Changing a nanobody against a bacterial C1q domain-containing protein

The target is a C1q domain-containing protein from Bacillus inaquosorum, possibly a single domain of it: MAANAASGVLFQNEQFDLANEYNPDTSTFSPRTAGVYSLNAAVEFQANANVDFNLEVVFLVNQDVVGGNNETQAGNLPAVVAITEILQLNAKDTVTVAMRSTAAGTIQETTRTRFAAARVPSLTS

The starting nanobody, numbered sequentially along its chain, is: DVQLQESGGGSVQAGGSLTLSCTASGLNANNTYLGWYRQAPGKERELIATINVRGGTFYKDSVQGRFIITRDNTGDNTKSTVTLQMNRLKPEDTAVYYCNTFDLATQEETWGQGTRVTVSS

Predicted starting complex, target first:
Amino acid sequence: MAANAASGVLFQNEQFDLANEYNPDTSTFSPRTAGVYSLNAAVEFQANANVDFNLEVVFLVNQDVVGGNNETQAGNLPAVVAITEILQLNAKDTVTVAMRSTAAGTIQETTRTRFAAARVPSLTS
Amino acid sequence: DVQLQESGGGSVQAGGSLTLSCTASGLNANNTYLGWYRQAPGKERELIATINVRGGTFYKDSVQGRFIITRDNTGDNTKSTVTLQMNRLKPEDTAVYYCNTFDLATQEETWGQGTRVTVSS
Repeated sequence: MAANAASGVLFQNEQFDLANEYNPDTSTFSPRTAGVYSLNAAVEFQANANVDFNLEVVFLVNQDVVGGNNETQAGNLPAVVAITEILQLNAKDTVTVAMRSTAAGTIQETTRTRFAAARVPSLTS
Repeated sequence: DVQLQESGGGSVQAGGSLTLSCTASGLNANNTYLGWYRQAPGKERELIATINVRGGTFYKDSVQGRFIITRDNTGDNTKSTVTLQMNRLKPEDTAVYYCNTFDLATQEETWGQGTRVTVSS
């Protein structure tokens, strides 16, 4: 990806999807049931050049930024930025992951680039 | 559409300070990454500083410690002002400086018209 570009992060290799809540073609998680969800993602990124860069990774919930993390990485070693959130979601909300890097490079499709979501059981009256 | 108004450029002697300001409107400030770039004559445009939606900053090495980027969101998050405080200016800082906005959700990018900064020796 080009320097200073944002990108939707694609997680196209599913490990499991028991409730069919994840669309790998669009890399979108959409819960079928309202509830409290634990959202986890990580992005591994390799800059093309040996330059310092900042990598920011965020969740997009219904196209709004929710949470996020960033790291400044020296050199051209891969960076891994991980993010987690516990959020109340409604059925049919959309969750995607976006990133931005100040340096040109590529998202590495390793086990360190991943997304997971799980509903947290809730005891309510 | 995002609209940008830049100000604060001009001429200054080496060692001096200038503050650039850019007011962006028509945006979603909660999704928008803000930055300053510059382009010296005969050079490519280069990233100088960025500030994310939560205030996290990144600086090019050559300006680290001399330049400070800040942001202020207003207008129910439809407006942002991004500021570049430039201290201890050097002749090599002479360039046209551009404000940049980037919406992380829509991938929409907008550039300012540019503000000239001239640093004399």

All structures and binding outcomes here are computer predictions, not measurements.

The first step makes the change F58H in the binder's CDR2. The phenylalanine rests against the target's F53, N54, T72 and T102. With histidine, the design is a poorer predicted binder, so F58 stays. H58 keeps most of these neighbours and forms a hydrogen bond to target T102, but it loses target T72, while binder L104 loses target V58. The new bond probably does not make up for a smaller, more polar ring.

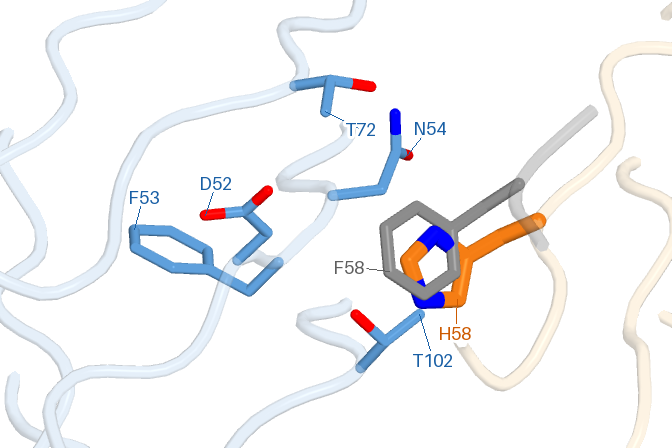
F58H beside target D52, F53, N54, T72 and T102, with the old side chain in gray, the new one in orange and target residues in blue. These views use one predicted model apiece and draw its polar contacts as dashes; a bond that most other predictions lack is treated as absent in the text.

The next step pairs F102I with Q107E, both in CDR3. F102 lies against target A6 and R100, while Q107 only grazes target A6, S7 and G8. The pair gives a better predicted binder and becomes the working design. I102 contacts target N4 and A6, and E107 settles against A6 and S7 with a hydrogen bond to the G8 backbone. Binder L47 also reaches N4, although binder F58 and L104 lose target T72 and R100, respectively. The fit to the target's N-terminal stretch seems improved, but this step alone cannot say which change is responsible.

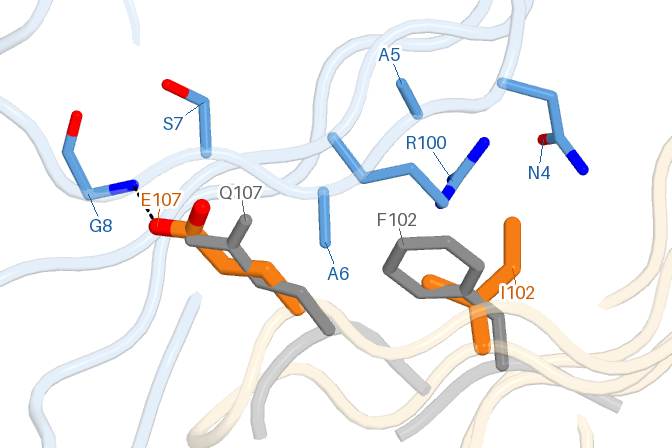
F102I and Q107E with target N4 through G8 and R100.

Back in CDR2, F58L replaces the ring that now touches target F53, N54 and T102. The result is a poorer predicted binder, and the change is dropped. Leucine holds on to N54 alone. It is hydrophobic too, so this patch likely needs the breadth of a flat ring as well as a nonpolar surface.

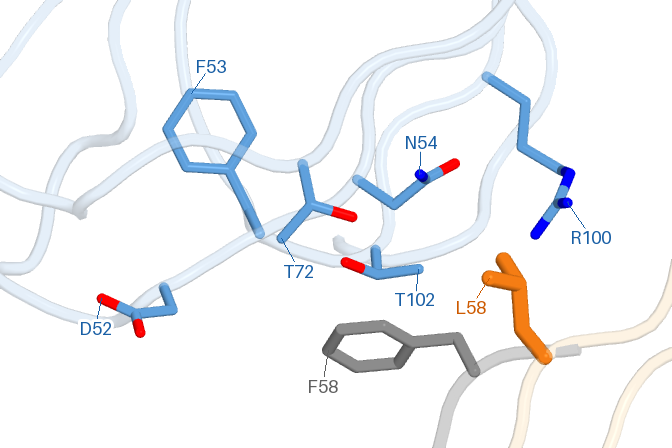
F58L near target F53, N54, T72 and T102.

In CDR1, Y33L exchanges a tyrosine that leans on target E56 and R100. This makes a better predicted binder, and L33 joins the working design. Leucine keeps R100 and releases E56. Elsewhere, binder F58 regains target T72, and binder N28 loses its hydrogen bond to target D64. A smaller side chain may let the neighbouring CDR2 sit more comfortably on the target's strands.

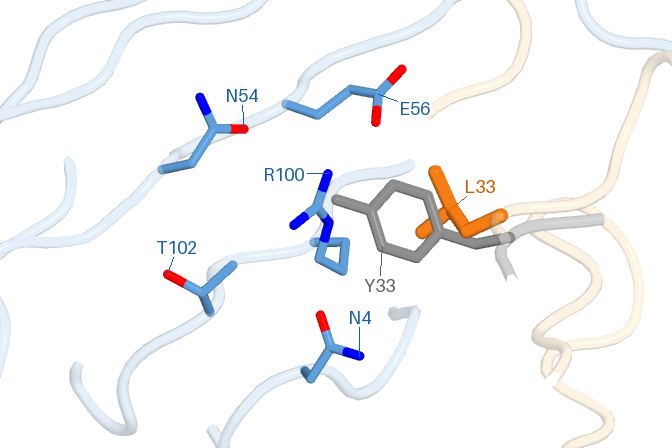
Y33L with target N54, E56, R100 and T102.

F58R in CDR2 and A105Q in CDR3 come together. F58 spans target D52, F53, N54, T72 and T102, and A105 touches target L60 and Q63. The variant is a far poorer predicted binder and is set aside. It cannot be placed on the target reliably, so there are no new contacts to interpret. Losing the ring is a plausible cause, given the earlier changes at 58, but the larger residue at 105 may contribute.

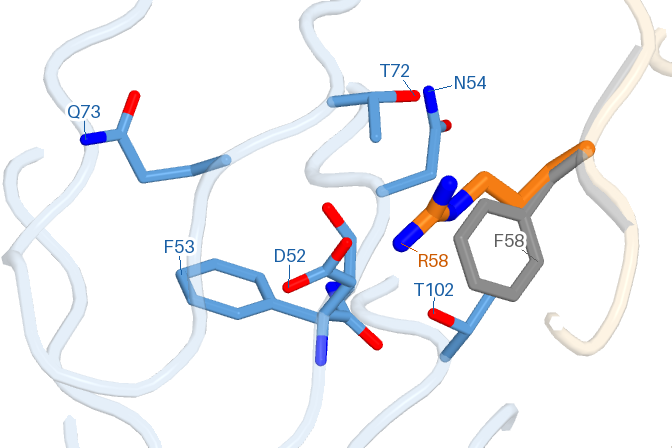
F58R, laid onto the working design's pose, near target D52, F53, N54, T72 and T102.

The following step combines G56S in CDR2 with E109S in CDR3. G56 has no lasting contact with the target, and E109 just brushes target N4. A better predicted binder results, and both changes are carried forward. S56 forms a hydrogen bond to target N70, S109 makes no consistent contact, and binder T50 gains a hydrogen bond to target R100. The added polar contacts are a likely explanation, though the effects of the two serines are not separated.

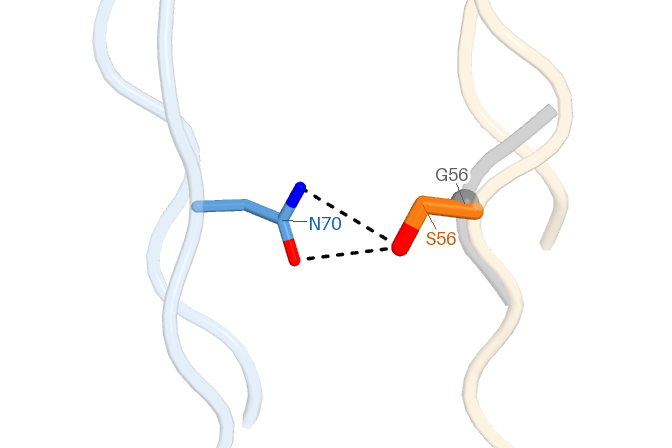
G56S beside target N70.

N31I alters a CDR1 asparagine that hydrogen-bonds to the backbone of target Q63 and V65 and also lies against V65. The design becomes a far poorer predicted binder, so N31 is retained. Isoleucine finds no stable contact, and binder N30 takes over the backbone bonds. Meanwhile binder T50 loses target R100, and binder N52 loses target E56. An isoleucine side chain cannot form hydrogen bonds, and the loop apparently shifts to compensate, at the expense of CDR2.

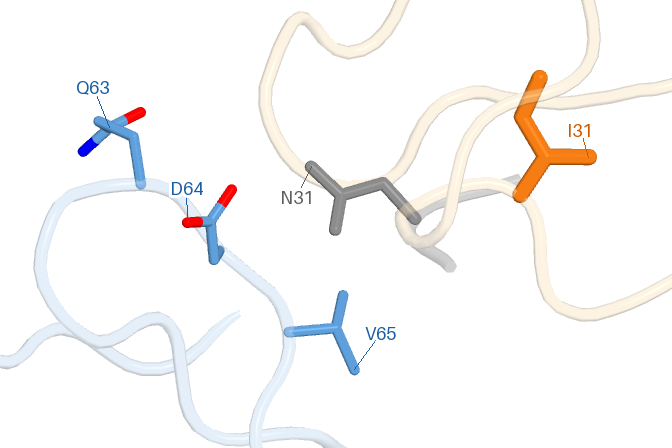
N31I with target Q63, D64 and V65.

D103R reverses the charge of a CDR3 residue that makes only glancing contact with target A6. This is a poorer predicted binder, and it is not kept. R103 has no regular partner on the target. Binder N31 loses its hold on target V65 as N30 moves in on target D64 and V65, and binder L104 loses target V58. The aspartate may help arrange the loops even though it adds little to the interface directly.

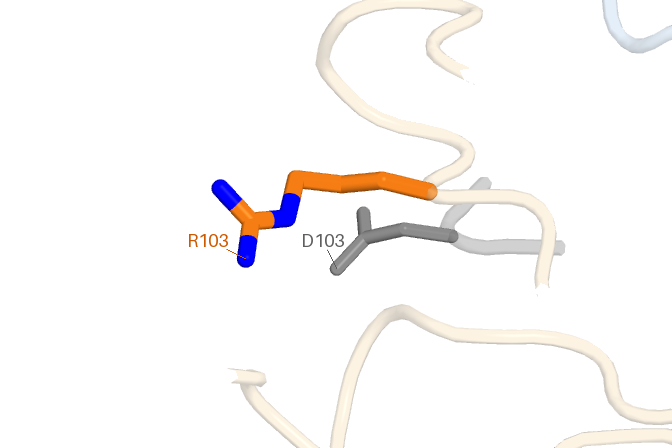
D103R, with no target residue close enough to be drawn.

Next, N31R in CDR1 accompanies I102F in CDR3. N31 bonds to the target backbone at Q63 and V65, and I102 sits against target N4 and A6. Together they yield a far poorer predicted binder, and both are discarded. R31 keeps only the bond to Q63, while F102 contacts target A5 and A6. Binder Y37 closes on target N4 as L47 leaves it, and binder L104 and A105 lose target V65 and L60. The looser grip around V65 may explain the result, but either change could be at fault.

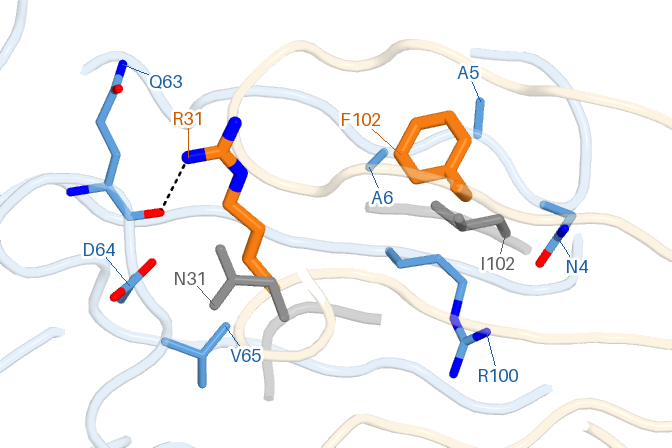
N31R and I102F with target Q63 through V65, N4 through A6, and R100.

L104V shortens a CDR3 leucine that rests on target V58 and V65. Valine makes for a poorer predicted binder, so leucine remains. V104 touches target A6 instead, and the hydrogen bond from binder T50 to target R100 disappears. Valine is probably too short to reach the hydrophobic patch on these strands.

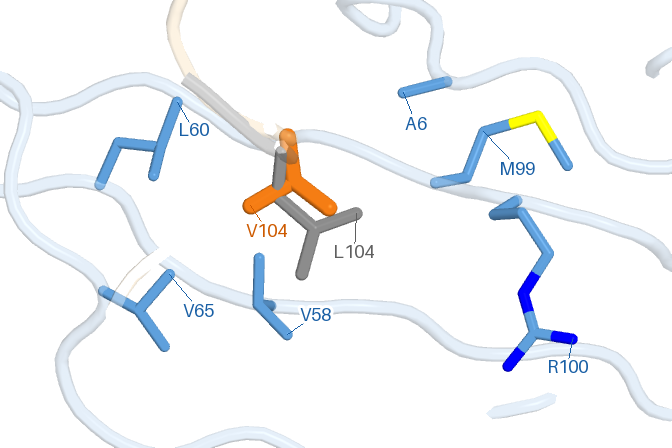
L104V among target A6, V58, L60, V65 and R100.

Another step joins N52F in CDR2 to D103E in CDR3. N52 touches and hydrogen-bonds to target E56, while D103 scarcely meets target A6. The outcome is a far poorer predicted binder, and neither change is adopted. F52 spreads over target N54, E56, N70 and R100 without the hydrogen bond, and E103 has no persistent contact. Binder N31 loses target V65, which binder N30 and V53 now touch, and binder F58 loses target D52. Covering polar groups with a nonpolar ring is likely costly. However, a similar CDR1 shift accompanies D103R, so D103E may share the blame.

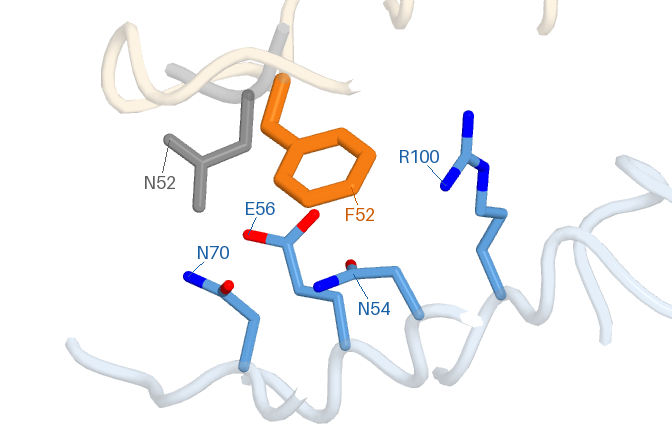
N52F with target N54, E56, N70 and R100.

Within CDR3, I102V is tried with E107F. I102 contacts target N4 and A6, and E107 lies along target A6 and S7, bonding to the G8 backbone. The variant is a comparable predicted binder, and the working design is unchanged. V102 keeps only A6, while F107 covers A6, S7 and G8 with no hydrogen bond. Both changes may be tolerated, or their effects may cancel.

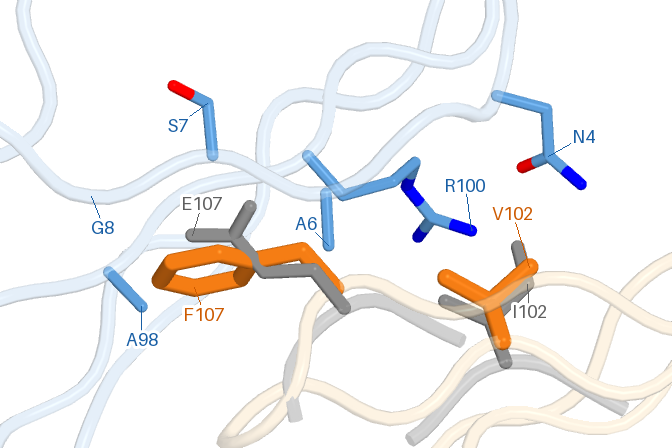
I102V and E107F near target N4, A6, S7 and G8.

F58Y in CDR2 is then paired with E107L in CDR3. F58 covers target D52, F53, N54, T72 and T102, and E107 engages target A6 through G8. This combination is a poorer predicted binder and is left behind. Y58 hydrogen-bonds to the D52 backbone and keeps the ring's other neighbours. L107 retains A6 and S7 without the G8 bond, and binder A105 loses target L60. Since position 107 appears to accept phenylalanine, suspicion leans toward the tyrosine hydroxyl, though the contacts do not settle it.

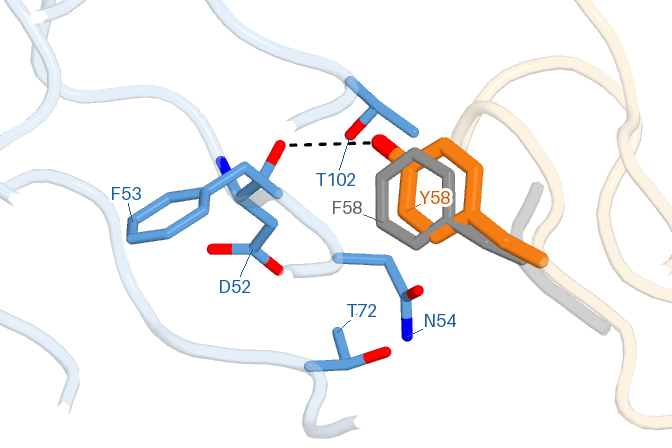
F58Y beside target D52, F53, N54, T72 and T102.

E107Q restores the starting glutamine in CDR3, replacing the glutamate that touches target A6 and S7 and bonds to the G8 backbone. As a predicted binder the design is about the same, and E107 stays. Q107 keeps A6 and S7 but lacks the hydrogen bond. Neither that bond nor the charge seems to matter much, which suggests that F102I supplies most of the earlier gain from F102I and Q107E.

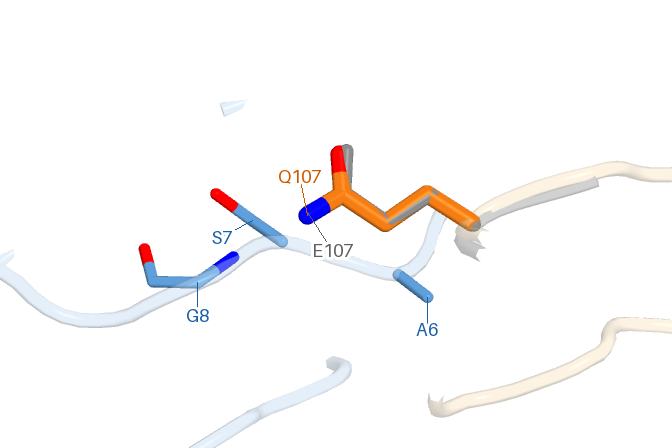
E107Q with target A6, S7 and G8.

N100D puts a negative charge on a binder CDR3 residue at the very edge of contact with target N4. It gives neither a better nor a poorer predicted binder, and the asparagine is kept. D100 skims N4 just as lightly, so the target probably has little chance to distinguish these similarly shaped side chains.

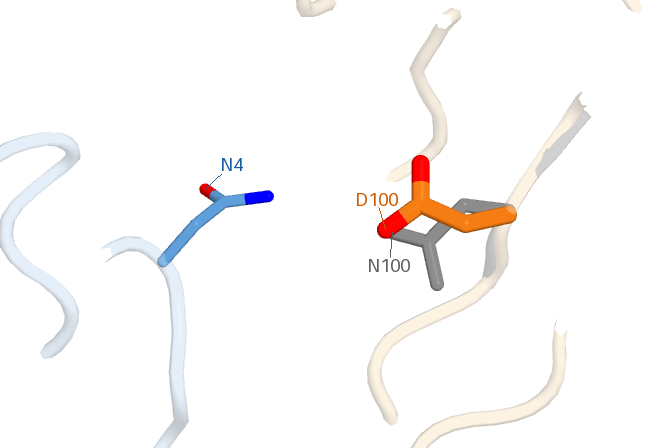
N100D near target N4.

L33Y in CDR1 and I102F in CDR3 bring back two starting aromatics. L33 touches target R100, and I102 touches target N4 and A6. With both rings, the design is a far poorer predicted binder, and the working design stands. Y33 hydrogen-bonds to target E56 and lies against E56 and R100, while F102 contacts target A5, A6 and R100. Binder T50 loses its bond to R100, and binder L47 loses N4. The rings may crowd R100, which would agree with the gains seen in the steps that remove them.

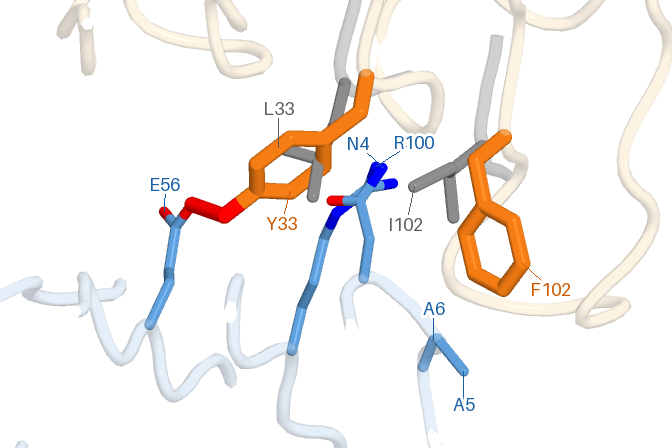
L33Y and I102F with target N4, A5, A6, E56 and R100.

The best design overall carries Y33L, G56S, F102I, Q107E and E109S, and it is a far better predicted binder than the start, with a confidently modelled interface. Its sequence is: DVQLQESGGGSVQAGGSLTLSCTASGLNANNTLLGWYRQAPGKERELIATINVRGSTFYKDSVQGRFIITRDNTGDNTKSTVTLQMNRLKPEDTAVYYCNTIDLATEESTWGQGTRVTVSS

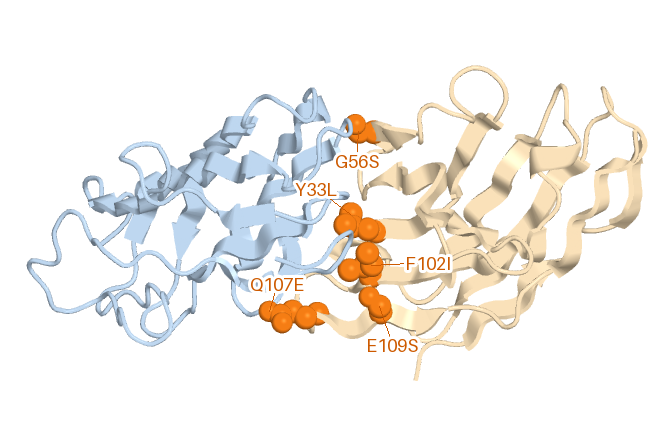
The whole final complex, with the target in pale blue, the binder in pale orange and side chains that differ from the start as orange spheres.

For this target, the predictions favor nonpolar side chains of well-matched size. Binder position 58 does best with phenylalanine over target D52, F53, N54, T72 and T102, and position 104 with a leucine long enough to reach target V58 and V65. Aliphatic residues are preferred to rings at 33, where leucine meets target R100, and probably at 102, where isoleucine meets target N4 and A6.

The predictions also favor small polar side chains that form hydrogen bonds. The clearest case is binder N31 on the backbone of target Q63 and V65. Less direct evidence supports binder N52 with target E56, binder S56 with target N70, and binder T50 with target R100. Binder position 107 accepts glutamate or glutamine, and position 100 accepts asparagine or aspartate.

The changes to avoid, by these predictions, are replacing binder N31 or F58, shortening L104, reversing the charge of D103, and adding bulky rings around target E56 and R100. An extra contact or hydrogen bond does not by itself make a better predicted binder, especially when it comes with the loss of contacts already in place.